Mutating a minibinder against PtsN

The target is the PTS IIA-like nitrogen-regulatory protein PtsN from Gammaproteobacteria.

Target sequence: MNLAEFLKPSAVTINTDITSKKRALEEVSRLLTAHAELVSEKDVLTSLINREKLGSTGLGAGVAIPHGRLKGLESAVAAFVKLGQPIDYDANDEQPVDLVFGLLVPQEATAEHLQILAKIAEMFRDENNLAAIRQAGDSETVHKLLTSPQGA

Starting binder sequence: MSEAEKALRELFKKLLEEGKKTDSEKEKKFLLRIAKFLKDYMSIDENPEEYEKLFEKFEKELFQ

Computed backbone of the complex, before any changes:
Amino acid sequence: MNLAEFLKPSAVTINTDITSKKRALEEVSRLLTAHAELVSEKDVLTSLINREKLGSTGLGAGVAIPHGRLKGLESAVAAFVKLGQPIDYDANDEQPVDLVFGLLVPQEATAEHLQILAKIAEMFRDENNLAAIRQAGDSETVHKLLTSPQGA
Amino acid sequence: MSEAEKALRELFKKLLEEGKKTDSEKEKKFLLRIAKFLKDYMSIDENPEEYEKLFEKFEKELFQ
């Protein structure tokens, strides 16, 4: 799987103005909507919020992966926001979050999209990769780090 | 069994294999959070009880 299929350069941003989980989800929803067809930002945000109600998408180590399924979407789409400072996210390791990877998937083909989600989560196990993303000063470098095969 | 459930079981097997390669509690806890994350994804549209049992088995095996 190549994350570049789902995550376009213009869907990666560094945003120093976001200080809350609500604002982070809103920004991710905006980016996801801009790279999807036939969906509204309200529906995207609602999908992400409804998923959060099942349990925080804050994976740990400062990383969150908000995601949702949306009826009418034809293919998976991703977005990434690097925050200027960590924010409270109710993450599963109780640490604040500064890296937010959004994923929106079609309602169908649950097995395929589970695989995508798993690969995203496993990518963030690499502390050297996290450090490099955190040190990057521009979105083009962040996009390259997220979409480059590690060890391959 | 659905294709999605088969995929979840396969992913859990891979995560357990990774967990057995390390004695690091920190690394095992990260793998546990990934497994929980995937189980919660399965629960979006379905009754979670079966997936919760699968996750509890994963946790027990990971920390044996």

All structures and binding outcomes here are computed predictions, untested by experiment.

Is it correct to say that the binder carrying Lys26→Glu + Tyr41→Met outperforms the starting design, our first baseline? No, it is predicted to underperform. Glu26 loses the salt bridge to target Glu127, whose charge it now shares. Met41 still touches target His113, Leu114 and Leu117, but lacks the ring's packing against His67 and Arg69. Either loss could be responsible.

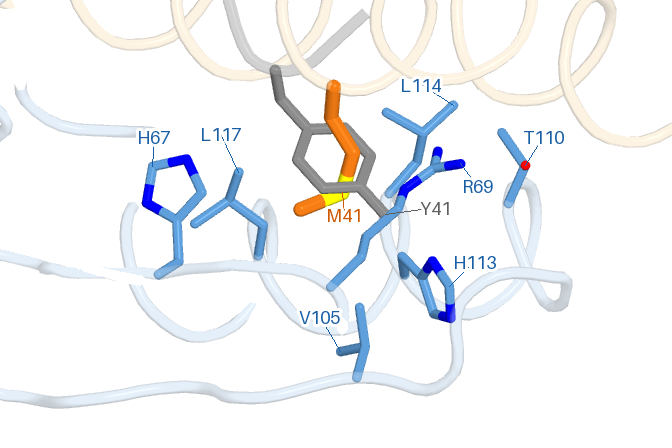
Binder Tyr41→Met, with the old side chain gray, the new one orange, and target residues including His67, Arg69 and His113 blue. In every panel, a dashed line is a polar contact in that particular model; the text goes by what most predictions agree on, which may be fewer bonds.

Is Ile34→Tyr + Phe37→Tyr better, worse or the same as the baseline? Far worse, by prediction. Ile34 lay against target Ala121, Glu122 and Arg125, whereas Tyr34 shifts toward Leu117 and Ala118 and hydrogen-bonds to their backbone. Tyr37 keeps its packing and adds hydrogen bonds to target Ile65 and His67. Binder Leu11 and Leu38 both lose target Leu114, however, suggesting that the extra bulk disturbs the hydrophobic fit.

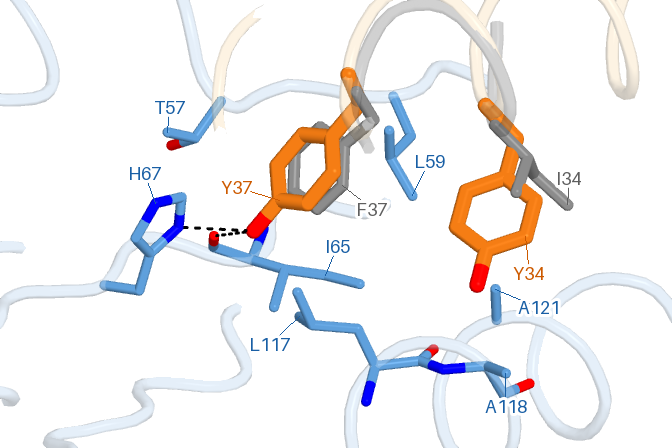
Ile34→Tyr + Phe37→Tyr beside target Ile65, His67, Leu117 and Ala118.

Is there any binding benefit from Leu11→Pro + Tyr41→Asp? None; the pair is a large predicted liability. Pro11 gives up leucine's contacts with target Leu114, Gln115 and Ala118, and probably distorts the binder's first helix. Asp41 forms a salt bridge with target Arg51 but no longer covers the hydrophobic Leu114 and Leu117.

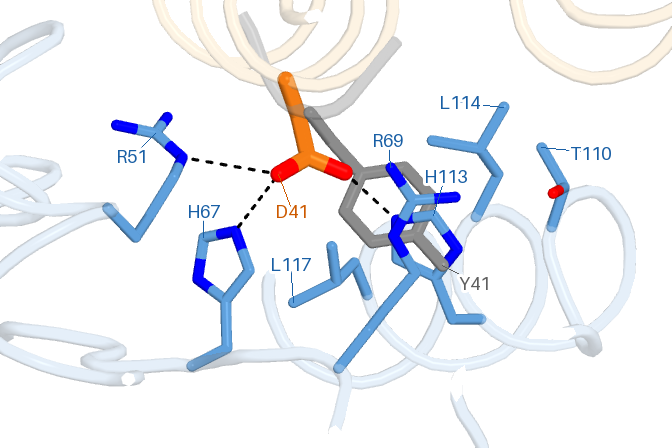
Tyr41→Asp among target Arg51, His67, Leu114 and Leu117.

Is binding better after Leu11→Phe + Glu18→Pro, or not? It is predicted to be much worse. Despite its size, Phe11 retains only target Ala118 from leucine's partners. Pro18 removes the salt bridge to target Arg125 and, lacking a backbone amide hydrogen, may weaken the first helix.

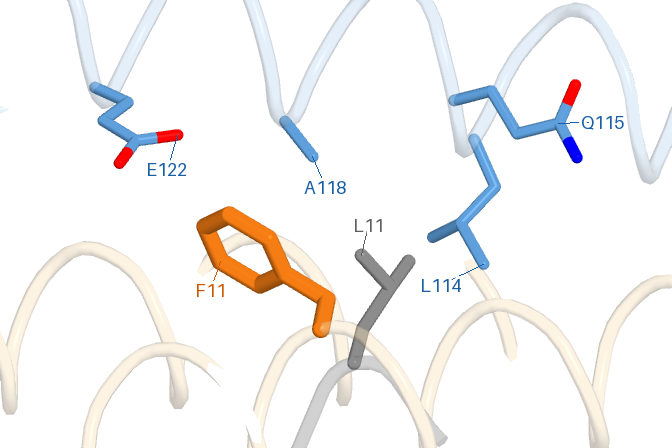
Leu11→Phe with target Leu114, Gln115 and Ala118.

Is it fair to say that Glu18→Met + Phe37→Trp beats the baseline? No, its computed binding falls far short. Met18 replaces the salt bridge to target Arg125 with packing against Glu122 and Arg125. Phe37 nestled among target Thr57, Leu59, Ile65, His67 and Leu117, while Trp37 reaches only Ile65, so the larger ring may not fit.

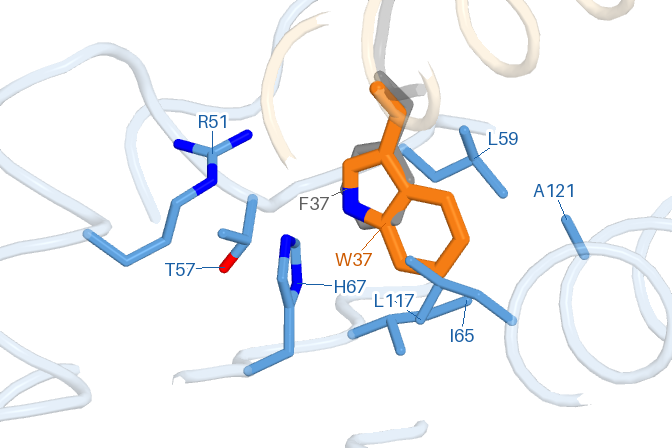
Phe37→Trp with target Thr57, Leu59, Ile65 and His67.

Does Ile44→Trp + Asp45→Gln make binding better, worse or the same? About the same in the prediction. Trp44 keeps target Arg51 and Leu54 and spreads onto His67, Gly68 and Arg69. Gln45 trades the salt bridge with target Arg69 for a hydrogen bond, and binder Tyr41 loses that arginine. Gains and losses may cancel, and the baseline stays.

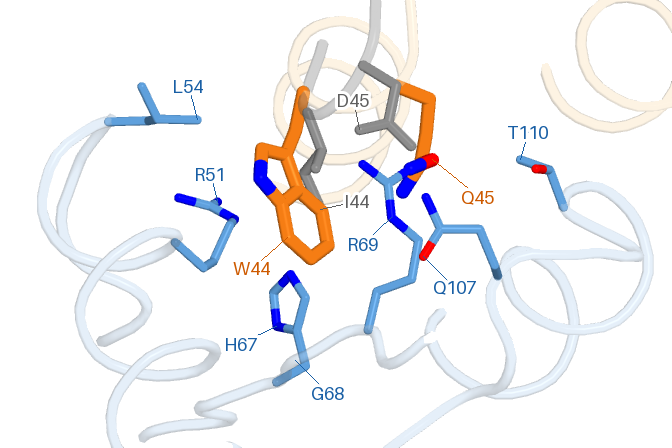
Ile44→Trp + Asp45→Gln near target Arg51, Leu54 and Arg69.

Does Tyr41→Phe + Ile44→Glu bring any benefit? Yes, a predicted benefit, and this candidate becomes the baseline. Without the hydroxyl, the ring at 41 keeps its partners and adds target Val105 and Thr110. Glu44 exchanges packing against target Arg51 and Leu54 for a salt bridge with Arg69. A snugger ring, the charge pairing or both could explain the gain.

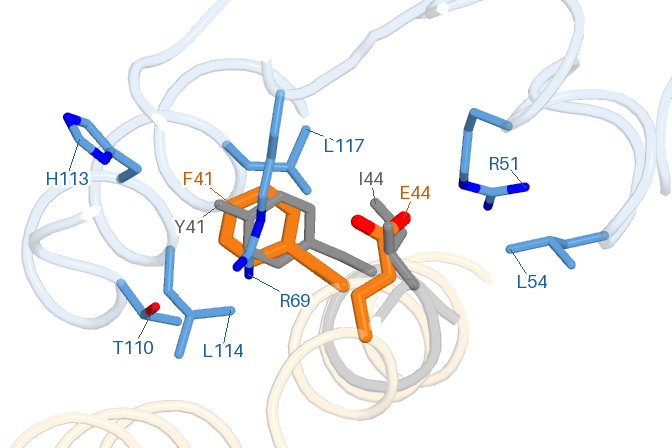
Tyr41→Phe + Ile44→Glu with target Arg69, Thr110, His113 and Leu114.

Does binding improve after Glu3→Leu + Glu27→Phe, or not? It is expected to be far worse. Binder position 3 only grazes target Ala111 either way, and Phe27 gains contact with target Arg125 where glutamate had no lasting partner. These contacts do not explain the drop.

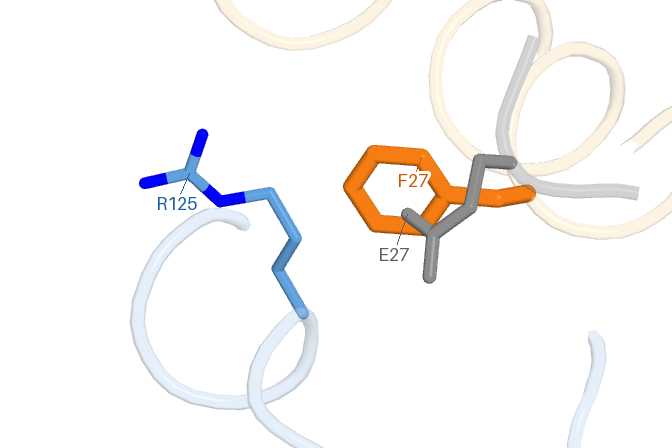
Glu27→Phe beside target Arg125.

Is it true that Phe37→Tyr + Met42→Asp outperforms the baseline? No, it is modelled to underperform badly. Tyr37 again hydrogen-bonds to target His67 and the Ile65 backbone. Asp42 abandons target Leu114 for a salt bridge with Arg69, while binder Phe41 loses target Arg69 and Leu117. The new polar bonds may come at the expense of more useful packing.

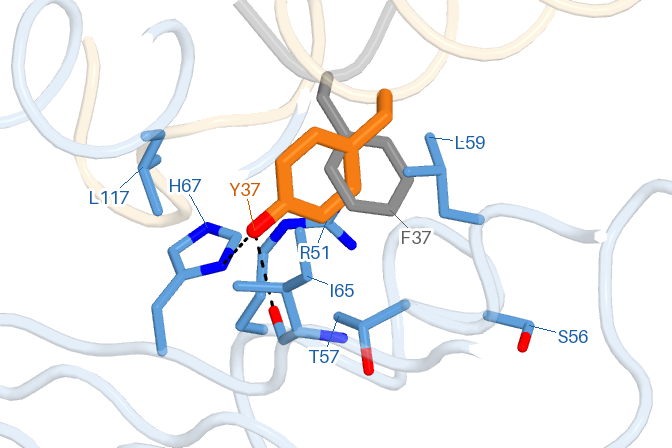
Phe37→Tyr among target Arg51, Ile65, His67 and Leu117.

Is Glu18→Gln + Phe30→Val better than the baseline, worse or level with it? Worse, as computed. Neutral Gln18 holds target Arg125 by a hydrogen bond in place of a salt bridge. Val30 also touches that arginine, but loses the ring's reach to target Leu59 and Phe124. Both changes plausibly loosen this end of the interface.

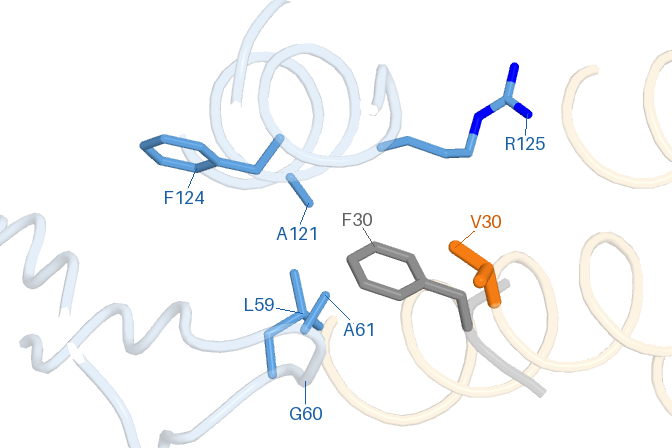
Phe30→Val with target Leu59, Phe124 and Arg125.

Is anything gained from Leu8→Val + Phe41→Tyr? Nothing; predicted binding suffers greatly. Val8 touches target Leu114 as leucine did, while restoring the hydroxyl at 41 costs the contacts with target Val105 and Thr110. This fits a preference for a nonpolar ring, although the shorter Val8 may contribute.

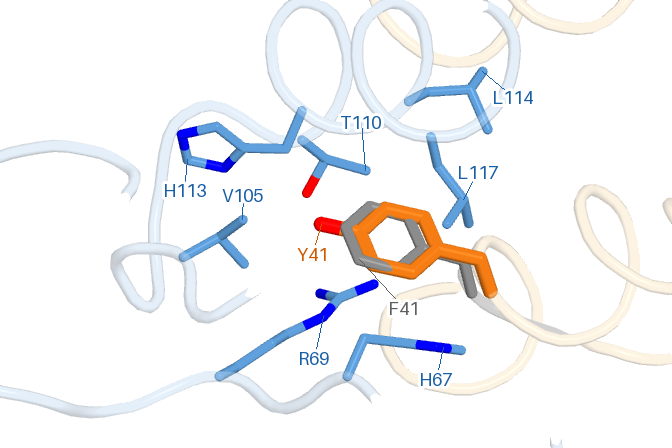
Phe41→Tyr with target Val105, Thr110, His113 and Leu114.

Is binding stronger after Glu27→Tyr + Phe30→Tyr, or not? It is predicted to be much weaker. Position 27, previously unengaged, now hydrogen-bonds to and rests against target Arg125, while binder Leu31 and Ile34 lose that residue. Tyr30 gains a bond to the backbone of target Ala121 but loses Phe124. The tyrosines may displace existing packing around the arginine.

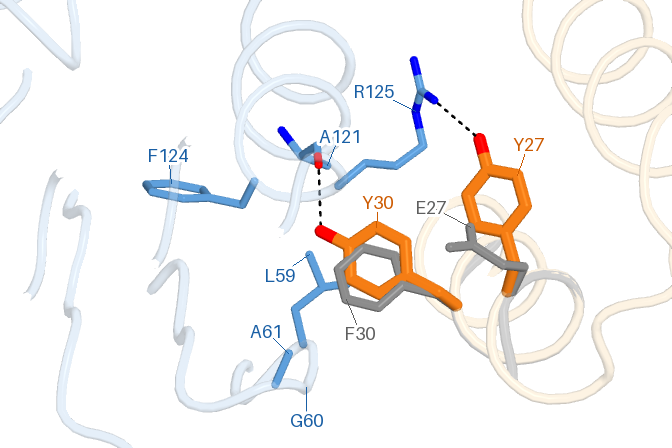
Glu27→Tyr + Phe30→Tyr near target Ala121, Phe124 and Arg125.

Can we say that Phe37→Asp + Phe41→Leu surpasses the baseline? No, the prediction puts it far behind. Asp37 forms a salt bridge with target Arg51 but leaves Thr57, Leu59, Ile65 and His67. Leu41 keeps only target His113 and Leu114. Removing both rings probably leaves the middle of the interface poorly filled.

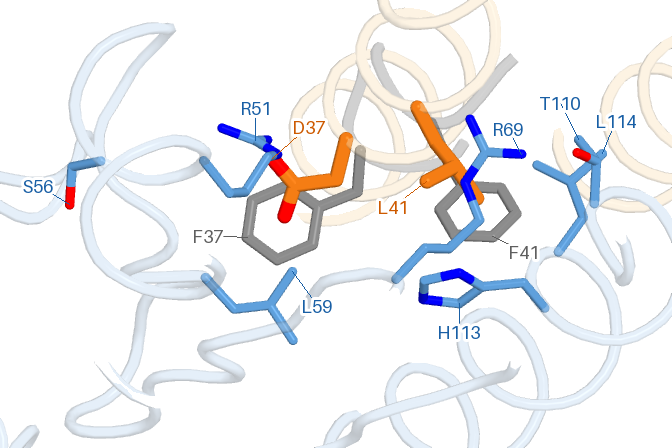
Phe37→Asp + Phe41→Leu with target Arg51, Leu59, His113 and Leu114.

Is Arg33→Val + Met42→Ala better, worse or the same for binding? Better by prediction, so both mutations join the baseline. Val33 still meets target Leu59 and Asn92, though without arginine's hydrogen bond to the Leu59 backbone, and Ala42 still meets target Leu114. Contacts elsewhere are only lost, so they offer no clear explanation. Shorter side chains may simply cost less to immobilize.

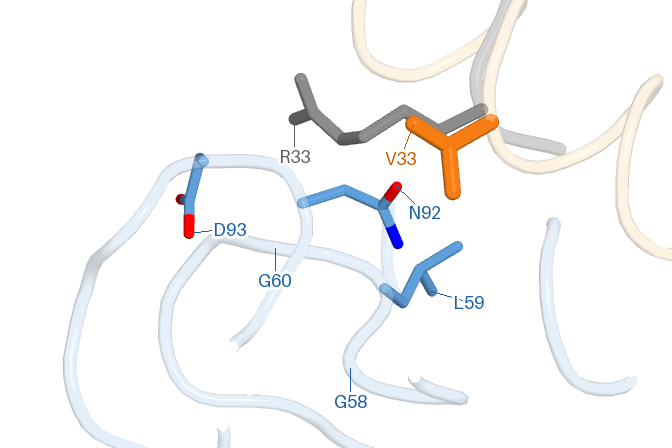
Arg33→Val beside target Leu59, Asn92 and Asp93.

Does binding benefit from Phe37→Met + Asp45→Ile? Neither benefit nor harm is predicted, and the baseline stands. Met37 keeps target Thr57, loses Leu59 and picks up His67 and Leu117. Ile45 swaps polar bonds to target Arg69 and Thr110 for packing against Ala109 and Thr110. Methionine may be a passable hydrophobic substitute, or the mutations may offset each other.

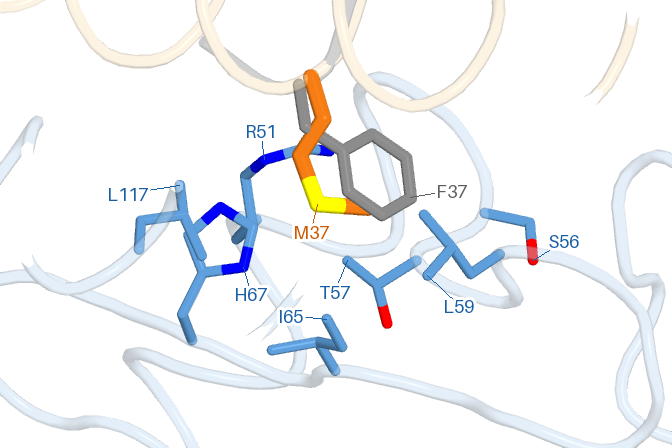
Phe37→Met among target Thr57, Leu59, His67 and Leu117.

Is binding better with Ala4→Ile + Phe41→Ser, or not? It is computed to be worse. Ile4 touches target Thr110 just as alanine did. Ser41 hydrogen-bonds to target Arg51 and His67 but surrenders the ring's packing, including Val105, Leu114 and Leu117, which seems the likelier source of harm.

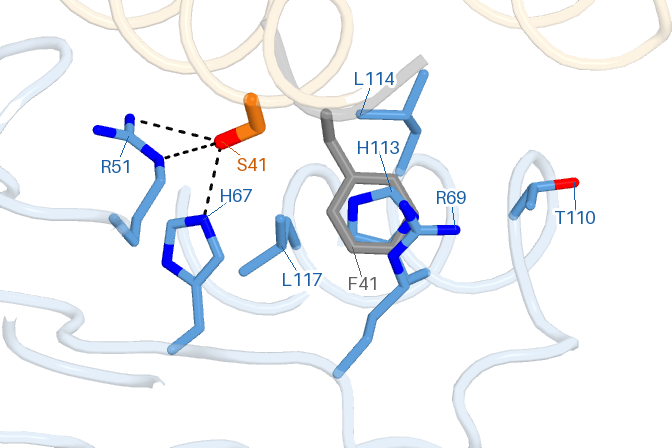
Phe41→Ser with target Arg51, His67, Leu114 and Leu117.

Is it accurate to say that Ala4→Ile + Asp45→Ile outperforms the baseline? Yes, it is predicted to, and both mutations are kept. Ile4 extends from target Thr110 to Ala111. Ile45 gives up its salt bridge to target Arg69 and lies against Arg69 and Ala109. Binder Leu8 regains target Leu114 as binder Ala42 loses it. Added nonpolar contact around target residues 109 to 111 may help, though neither mutation was tested alone.

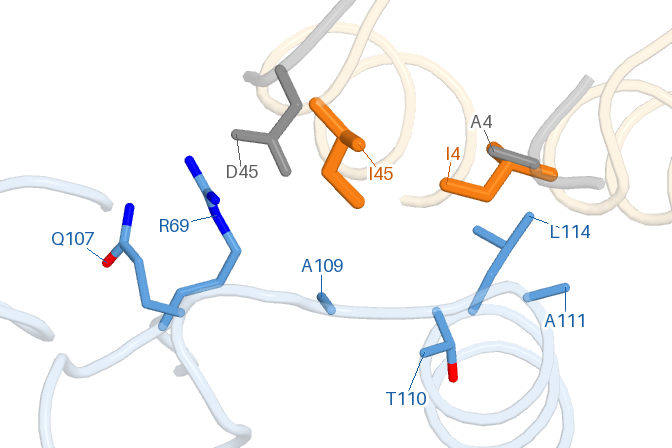
Ala4→Ile + Asp45→Ile near target Arg69, Ala109, Thr110 and Ala111.

This last candidate is the best overall, with a confidently modelled interface and far better predicted binding than the start. It carries Ala4→Ile + Arg33→Val + Tyr41→Phe + Met42→Ala + Ile44→Glu + Asp45→Ile.

Final binder sequence: MSEIEKALRELFKKLLEEGKKTDSEKEKKFLLVIAKFLKDFASEIENPEEYEKLFEKFEKELFQ

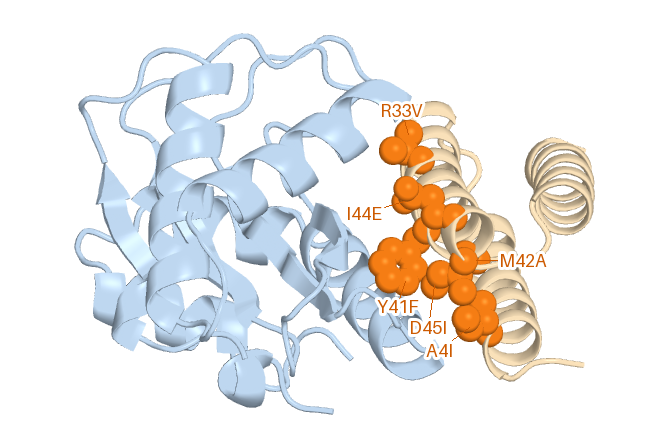
The final complex, with the target pale blue, the binder pale orange and the mutated side chains as orange spheres.

What does PtsN want from a binder? Because mutations came in pairs, preferences at single positions are inferences. The predictions favor a hydrophobic face on the binder's second helix: Phe41 against target Val105, His113, Leu114 and Leu117; Phe37, or possibly methionine, by target Thr57; and Phe30 across target Leu59, Phe124 and Arg125. Aliphatic binder residues Leu8, Leu11, Ile34 and Leu38 complete the cover of the target helix running through Leu114 and Ala121.

At the edges, the predictions favor isoleucines at binder positions 4 and 45, compact side chains at 33 and 42, and glutamates at 18 and 44, near target Arg125 and Arg69 respectively. They argue against prolines in the first helix, aromatic rings at 27 or 34, tryptophan at 37, and tyrosine or small polar residues in place of the interface phenylalanines. On this surface, extra hydrogen bonds and salt bridges seldom appear to repay lost hydrophobic packing.